# Substitutions in a nanobody against 2-aminomuconate deaminase

The target is 2-aminomuconate deaminase from Enterobacterales.

Target sequence: MTSLKRINYPQLPTPGGPYVHAVRHGDLLYVSGLTAFATEAQGQAAAQQTQAILEQLATIAAEEGTNLKALIKIGVFLTDIAALPAVRPVLFDYFDGALPACSLMAVSALFSPQVSVEIEAIMAL

Starting nanobody, numbered sequentially: QVQLVESGGGLVQTGDSLRLSCAASGRTDEVSAYGWFRQAPGKERELVAAIGAYSGKTYYADFAKGRFTISRDNAKNMLYLRMSSLKPEDTAVYYCAAMVEGIDLRDEEEYDYWGQGTQVTVSS

This is the structural model for those sequences.
Amino acid sequence: MTSLKRINYPQLPTPGGPYVHAVRHGDLLYVSGLTAFATEAQGQAAAQQTQAILEQLATIAAEEGTNLKALIKIGVFLTDIAALPAVRPVLFDYFDGALPACSLMAVSALFSPQVSVEIEAIMAL
Amino acid sequence: QVQLVESGGGLVQTGDSLRLSCAASGRTDEVSAYGWFRQAPGKERELVAAIGAYSGKTYYADFAKGRFTISRDNAKNMLYLRMSSLKPEDTAVYYCAAMVEGIDLRDEEEYDYWGQGTQVTVSS
């Protein structure tokens, strides 16, 4: 294990805590849980928040010279499982047949009441 | 449930342009992609173009590239197919379709909802 590269992407909202946007190790990129916080989708419905997160992931992928087809695994965290029907079509659209491994679950809260969706990811480089 | 109603078909001449419309209603918030398909007499139904419901990313069959444009008006829940430089081989029934969950936008079996179709006839 010769190096870890800790990366913040200026195109994304500045991290609000003790983490970076992503850590690169070898051929893998580990992406922190992204949310719609500090975007125009903050406080909007789960579909809009999901779309804002996927645009951030697409931006990260482009900066790393790839696209969302390189997603290996995502974790999707919802504050309300009833939002799942609104989130699913956004994921299908953006993944465009290149479906990653996925864990999806409801949690009691995310870091702000205006945040109802959070997605973390592992991406191949 | 998603309902799809096509319109705009008709008889046109070689070289003409035509715009097909598809009105989508019902639970359209669950749709991940829309597509236009066509079926000529004696042939299998084939993809013309598809568009992601949220991303807006488009896909075209080879015969459609450069001549046809798929688009959406999200405010009106309308799907469009602008067809230009029409040829007799474009004569077919054109279908609007919606996909809820799917992997291959070219696979008609992955589309869950279909319109009744609109006839386009291109005379020489």

All structures and binding outcomes here are computed, not measured.

## Glycine 102 to leucine

The starting design is our first reference. Its Gly102, in CDR3, only grazes the target's Phe92. What happens to binding with leucine here?

Prediction: It improves.

Leu102 packs against the target's Phe92 and Asp96, although the binder's Tyr59 lets go of Asp96 and its Ile103 loosens from Gly97. Covering the aromatic ring with a nonpolar side chain probably outweighs those losses. This mutant becomes the reference.

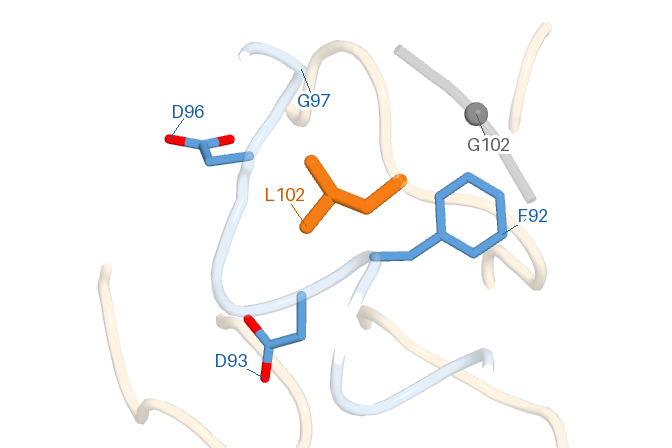
Glycine 102 to leucine near target Phe92 and Asp96, with old side chains gray, new ones orange and target residues blue. Throughout, dashed lines are the polar contacts of just the one model drawn; only those that persist from model to model count as bonds in the text.

## Serine 55 to leucine, isoleucine 103 to serine

Ser55, in CDR2, hydrogen-bonds to the target's Asp93 and rests against Tyr94; the binder's Ile103 makes only glancing contacts. Does this mutant bind more tightly than the reference?

Prediction: No, far less tightly.

No reliable pose emerges. Losing serine's hydroxyl may be responsible, but either substitution could contribute.

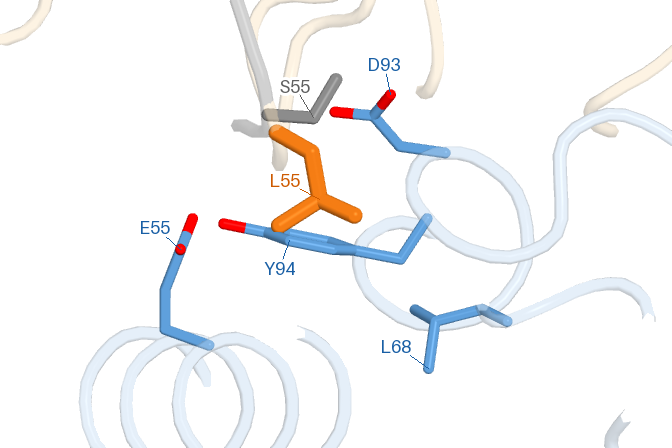
Serine 55 to leucine on the reference pose, near target Asp93 and Tyr94.

## Glycine 52 to serine, alanine 53 to leucine

In CDR2, Gly52 skims the target's Asp93, and Ala53 makes a backbone hydrogen bond to it. How do these substitutions affect the favourability of binding?

Prediction: It falls sharply.

The binder's placement becomes uncertain. Larger side chains may crowd the loop's approach to Asp93.

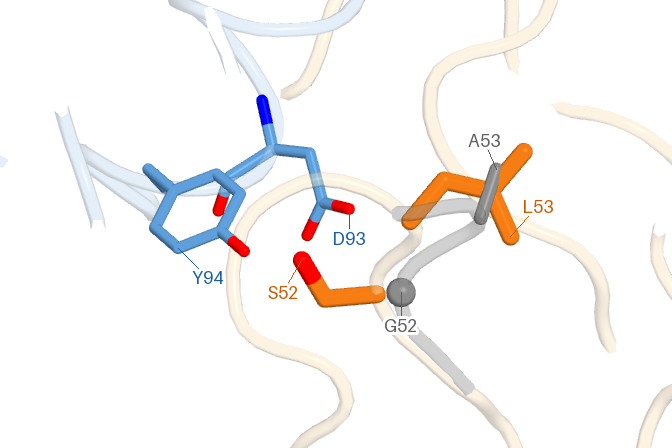
Glycine 52 to serine and alanine 53 to leucine on the reference pose, near target Asp93.

## Glutamate 30 to proline, tyrosine 54 to arginine

Glu30, in CDR1, brushes the target's Pro89. Tyr54, in CDR2, packs on the target's helical Pro89, Val90 and Asp93, with backbone hydrogen bonds to Gln51 and Asp93. What would you expect of this pair?

Prediction: Much weaker binding.

There is no convincing complex. Arginine probably suits the nonpolar patch poorly, though proline could also distort CDR1.

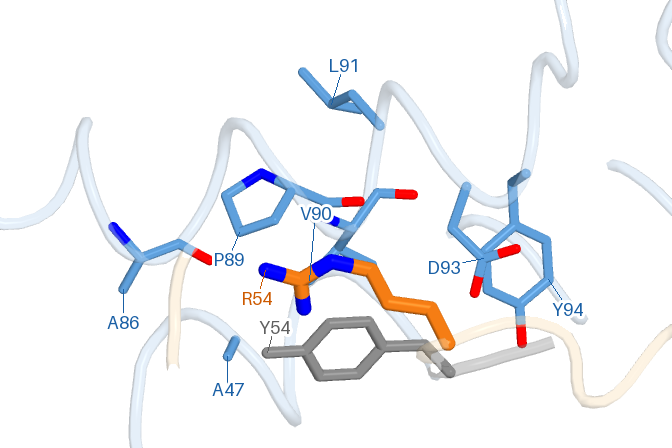
Tyrosine 54 to arginine on the reference pose, near target Pro89, Val90 and Asp93.

## Tyrosine 54 to glutamate, leucine 102 to aspartate

The binder's Tyr54 covers the target's Pro89 and Val90, while its Leu102 covers Phe92. What happens to binding if both become acidic?

Prediction: It gets far weaker.

The pose is left unresolved. Together, the substitutions remove nonpolar packing and plausibly repel the target's Asp93 and Asp96.

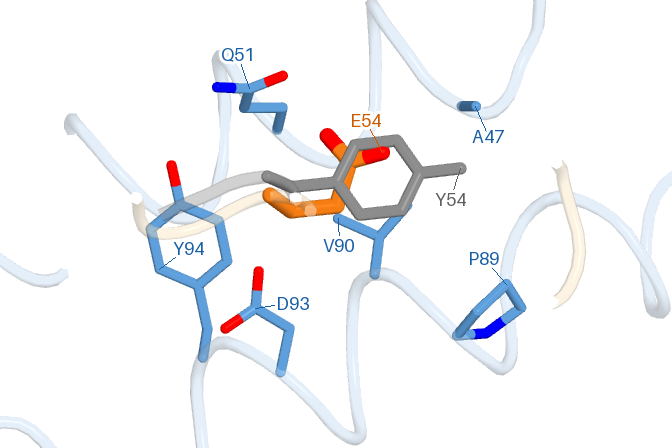
Tyrosine 54 to glutamate on the reference pose, near target Pro89, Val90 and Asp93.

## Glutamate 101 to tyrosine, isoleucine 103 to tyrosine

In CDR3, Glu101 forms a salt bridge with the target's Arg88 and packs on Phe92. Neighbouring Ile103 lightly touches the target's Phe92, Asp96, Gly97 and Leu99. Is this mutant a tighter binder than the reference?

Prediction: No, it is weaker.

Tyr101 packs against Arg88 and Phe92, and Tyr103 against Phe92 and Leu99. The added packing apparently cannot replace the salt bridge.

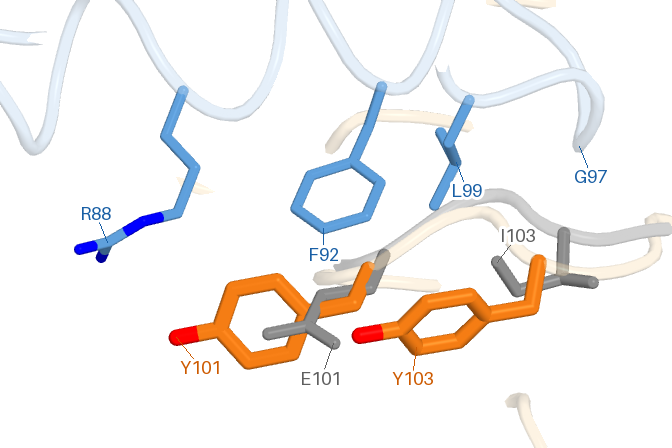
Glutamate 101 and isoleucine 103 to tyrosine, near target Arg88, Phe92 and Leu99.

## Serine 32 to glycine

Ser32, in CDR1, nestles against the target's Pro89 and Asp93. How does removing its side chain affect the favourability of binding?

Prediction: It drops steeply.

No dependable pose remains. The small serine probably makes a snug fit, whereas glycine leaves a gap and loosens the loop.

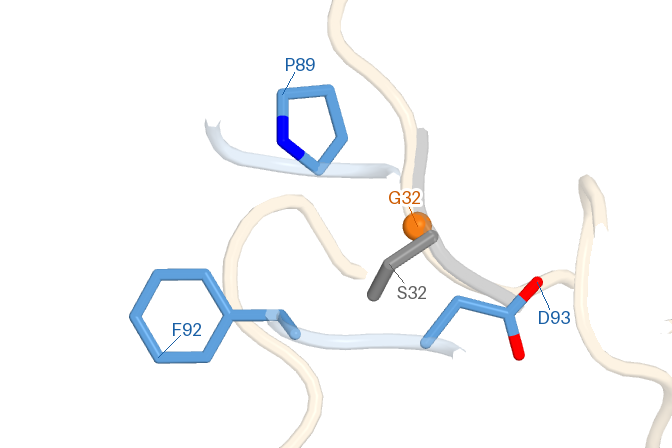
Serine 32 to glycine, near target Pro89, Phe92 and Asp93.

## Glutamate 101 to glycine

The binder's Glu101 pairs with the target's Arg88 and leans on Phe92. What might glycine do to binding strength?

Prediction: Weaken it greatly.

Gly101 hardly reaches Phe92, and the salt bridge is gone. This lone substitution shows that the side chain matters, probably for both charge and packing.

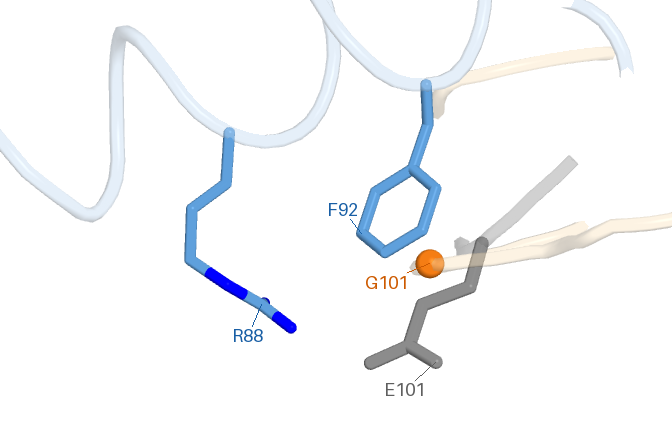
Glutamate 101 to glycine, near target Arg88 and Phe92.

## Glutamate 30 to threonine, glutamate 101 to tyrosine

The binder's Glu30 grazes the target's Pro89, while its Glu101 pairs with Arg88. What happens to binding when both acids are replaced?

Prediction: It becomes much weaker.

Thr30 still grazes Pro89, and Tyr101 packs on Arg88 and Phe92 without a salt bridge. The contacts do not clearly explain why this costs more than the double tyrosine mutant.

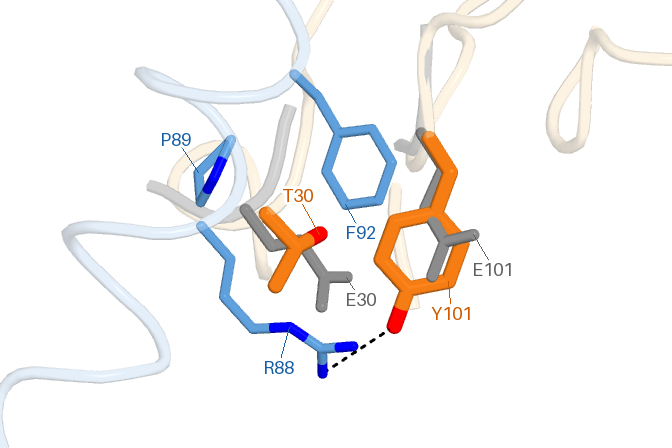
Glutamate 30 to threonine and glutamate 101 to tyrosine, near target Arg88, Pro89 and Phe92.

## Tyrosine 54 to arginine, leucine 105 to phenylalanine

The binder's Tyr54 lies across the target's Pro89 and Val90; Leu105, in CDR3, just reaches the target's Asp96. Does this mutant hold more tightly than the reference?

Prediction: No, much less tightly.

It finds no settled pose. Arg54 recurs with a different partner, making it the likelier cause.

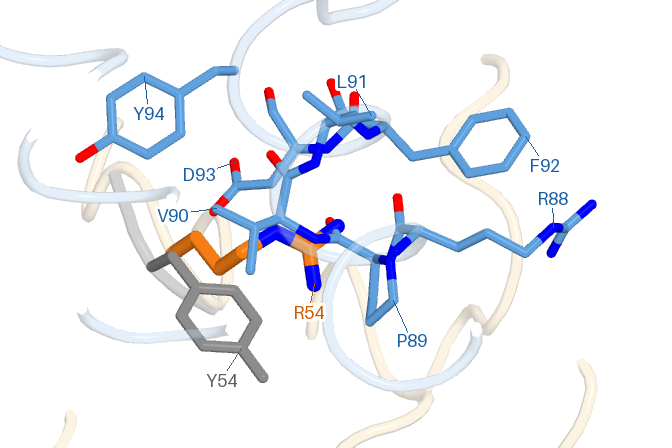
Tyrosine 54 to arginine on the reference pose, near target Pro89, Val90 and Asp93.

## Tyrosine 54 to lysine

The binder's Tyr54 touches the target's acidic Asp93 as well as Pro89 and Val90. How does lysine alone affect the favourability of binding?

Prediction: It goes down sharply.

The complex cannot be placed reliably. Alongside the arginine and glutamate mutants, this suggests the site prefers a broad ring to a flexible chain of either charge.

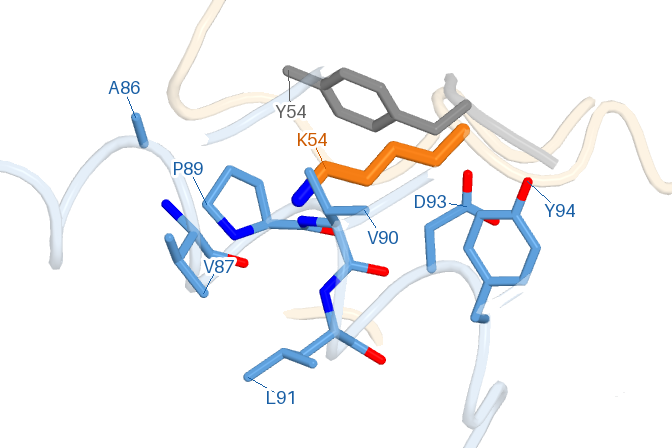
Tyrosine 54 to lysine on the reference pose, near target Pro89, Val90 and Asp93.

## Serine 55 to tyrosine

The binder's Ser55 hydrogen-bonds to the target's Asp93, beside Tyr94. What would you expect from a larger residue that also carries a hydroxyl?

Prediction: Far weaker binding.

No credible pose results. Like leucine, tyrosine is probably too bulky, and its hydroxyl sits too far out to replace serine's.

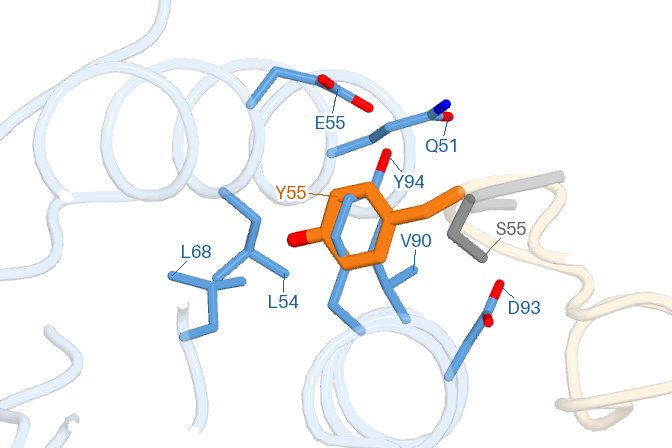
Serine 55 to tyrosine on the reference pose, near target Gln51, Asp93 and Tyr94.

## Glycine 52 to proline

The binder's Gly52 has only slight contact with the target's Asp93. What happens to binding with proline here?

Prediction: It weakens greatly.

The pose becomes doubtful. Proline may reshape the stretch from 53 to 55 that grips Asp93, so a residue with little contact can still matter.

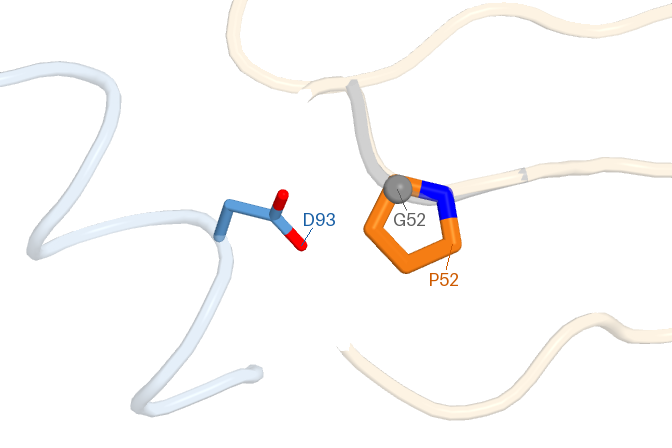
Glycine 52 to proline on the reference pose, near target Asp93.

## Serine 32 to leucine, valine 100 to leucine

The binder's Ser32 sits against the target's Pro89 and Asp93; Val100, in CDR3, brushes the target's Phe92. Do two leucines bind more tightly than the reference?

Prediction: No, far less tightly.

No clear binding arrangement appears. Leu32 may overfill serine's space, though Leu100 could share the blame.

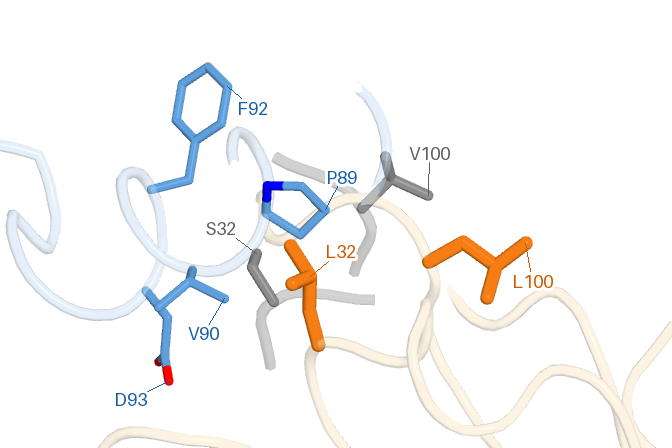
Serine 32 and valine 100 to leucine, near target Pro89, Phe92 and Asp93.

## Glutamate 101 to glycine, leucine 102 to glycine

Both binder residues pack on the target's Phe92, with Glu101 also reaching Arg88 and Leu102 reaching Asp96. How do two glycines affect the favourability of binding?

Prediction: It goes down.

Both glycines merely skim Phe92, and the binder's Ser32 slips off Asp93. However, its Tyr59 regains a hydrogen bond to Asp96 and its Ile103 packs on Gly97 again, perhaps explaining why this costs less than Gly101 alone.

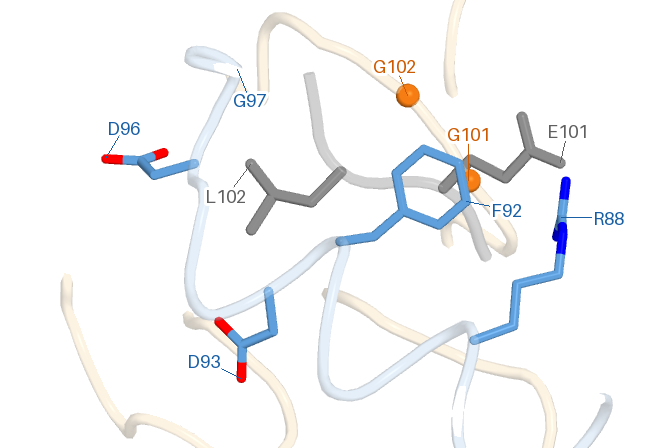
Glutamate 101 and leucine 102 to glycine, near target Arg88, Phe92 and Asp96.

## Serine 32 to leucine, glutamate 101 to tyrosine

The binder's Ser32 contacts the target's Pro89 and Asp93, and its Glu101 pairs with Arg88. What should this combination do to binding strength?

Prediction: Reduce it severely.

The pose is unreliable. Earlier Tyr101 mutants kept a pose while the other Leu32 mutant did not, suggesting crowding at position 32.

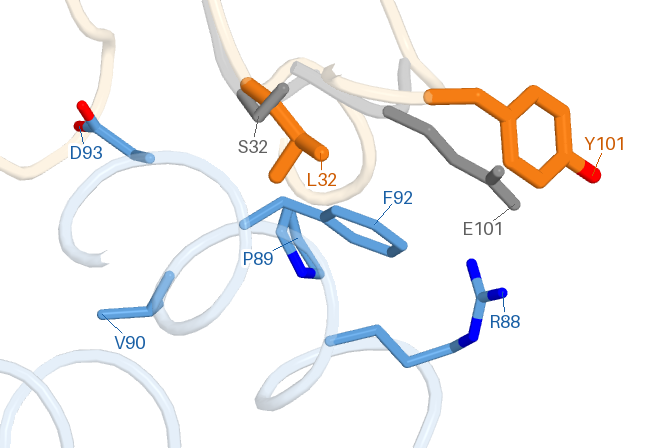
Serine 32 to leucine and glutamate 101 to tyrosine on the reference pose, near target Arg88, Pro89 and Asp93.

## Leucine 102 to tyrosine

The binder's Leu102 packs on the target's Phe92 and Asp96. What happens to binding if we go with tyrosine?

Prediction: It gets weaker.

Tyr102 keeps that packing, reaches Asp93 and hydrogen-bonds to Asp96, but the binder's Ser32 and Tyr54 stop packing on Asp93. The larger ring seems to gain contacts at their expense.

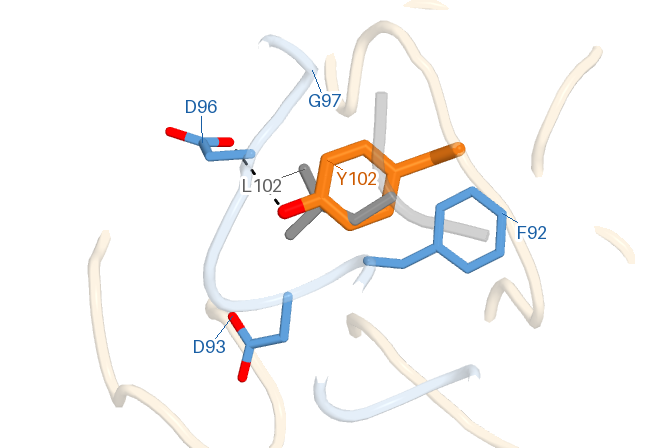
Leucine 102 to tyrosine, near target Phe92, Asp93 and Asp96.

## Valine 31 to isoleucine, arginine 106 to tyrosine

Val31, in CDR1, grazes the target's Pro89; Arg106, in CDR3, has no lasting target contact. Does this mutant bind more tightly than the reference?

Prediction: Yes, more tightly.

Ile31 still only grazes Pro89 and Tyr106 makes no steady contact, but the binder's Tyr59 recovers its hydrogen bond and packing with Asp96. The effect is probably indirect, through loop shape, and neither substitution can be credited alone. Both are kept.

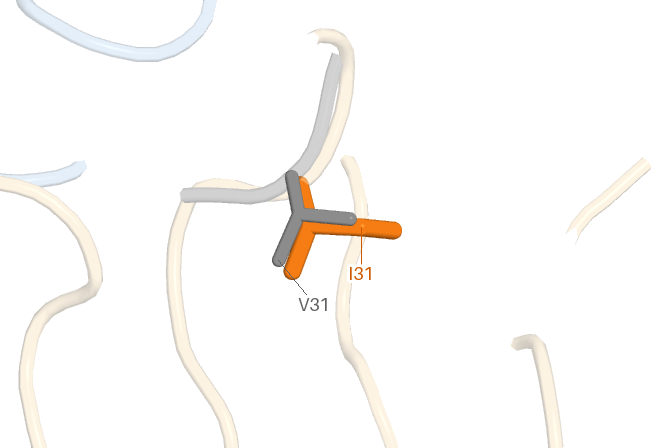
Valine 31 to isoleucine, with no target residue close enough to be drawn.

## What this target wants from a binder

The best design carries glycine 102 to leucine, valine 31 to isoleucine and arginine 106 to tyrosine. It is predicted to bind far better than the start, with a confidently modelled interface.

Final sequence: QVQLVESGGGLVQTGDSLRLSCAASGRTDEISAYGWFRQAPGKERELVAAIGAYSGKTYYADFAKGRFTISRDNAKNMLYLRMSSLKPEDTAVYYCAAMVELIDLYDEEEYDYWGQGTQVTVSS

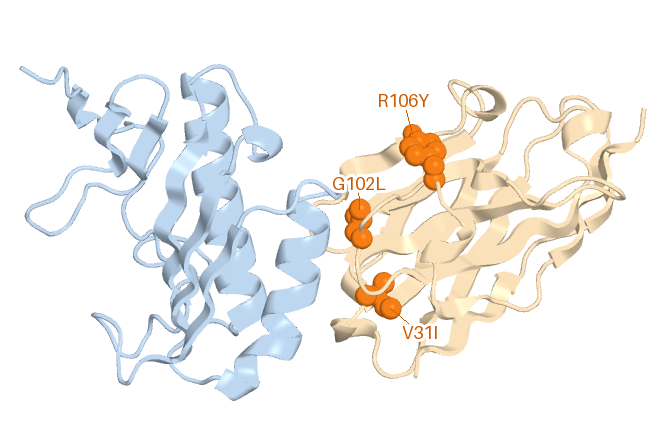
The final complex, with the target pale blue, the binder pale orange and side chains differing from the start as orange spheres.

The predictions favor a close CDR2 grip on the target's helical Asp93, with the binder's Gly52 and Ala53 kept small, aromatic Tyr54 over Pro89 and Val90, and Ser55 supplying a short hydroxyl. The binder's Lys57 forms a salt bridge with the target's loop residue Asp96, and its Tyr59 adds a hydrogen bond, though neither was varied.

In the other loops, they favor a small serine at 32 against the target's Pro89, an acid at 101 facing Arg88, and a medium-sized nonpolar residue at 102 against Phe92. Ile31 and Tyr106 are favored as a pair.

They disfavor charge at binder position 54, bulk at 55, proline at 52, glycine or probably leucine at 32, loss of the acid at 101, and a ring at 102 that disturbs other contacts.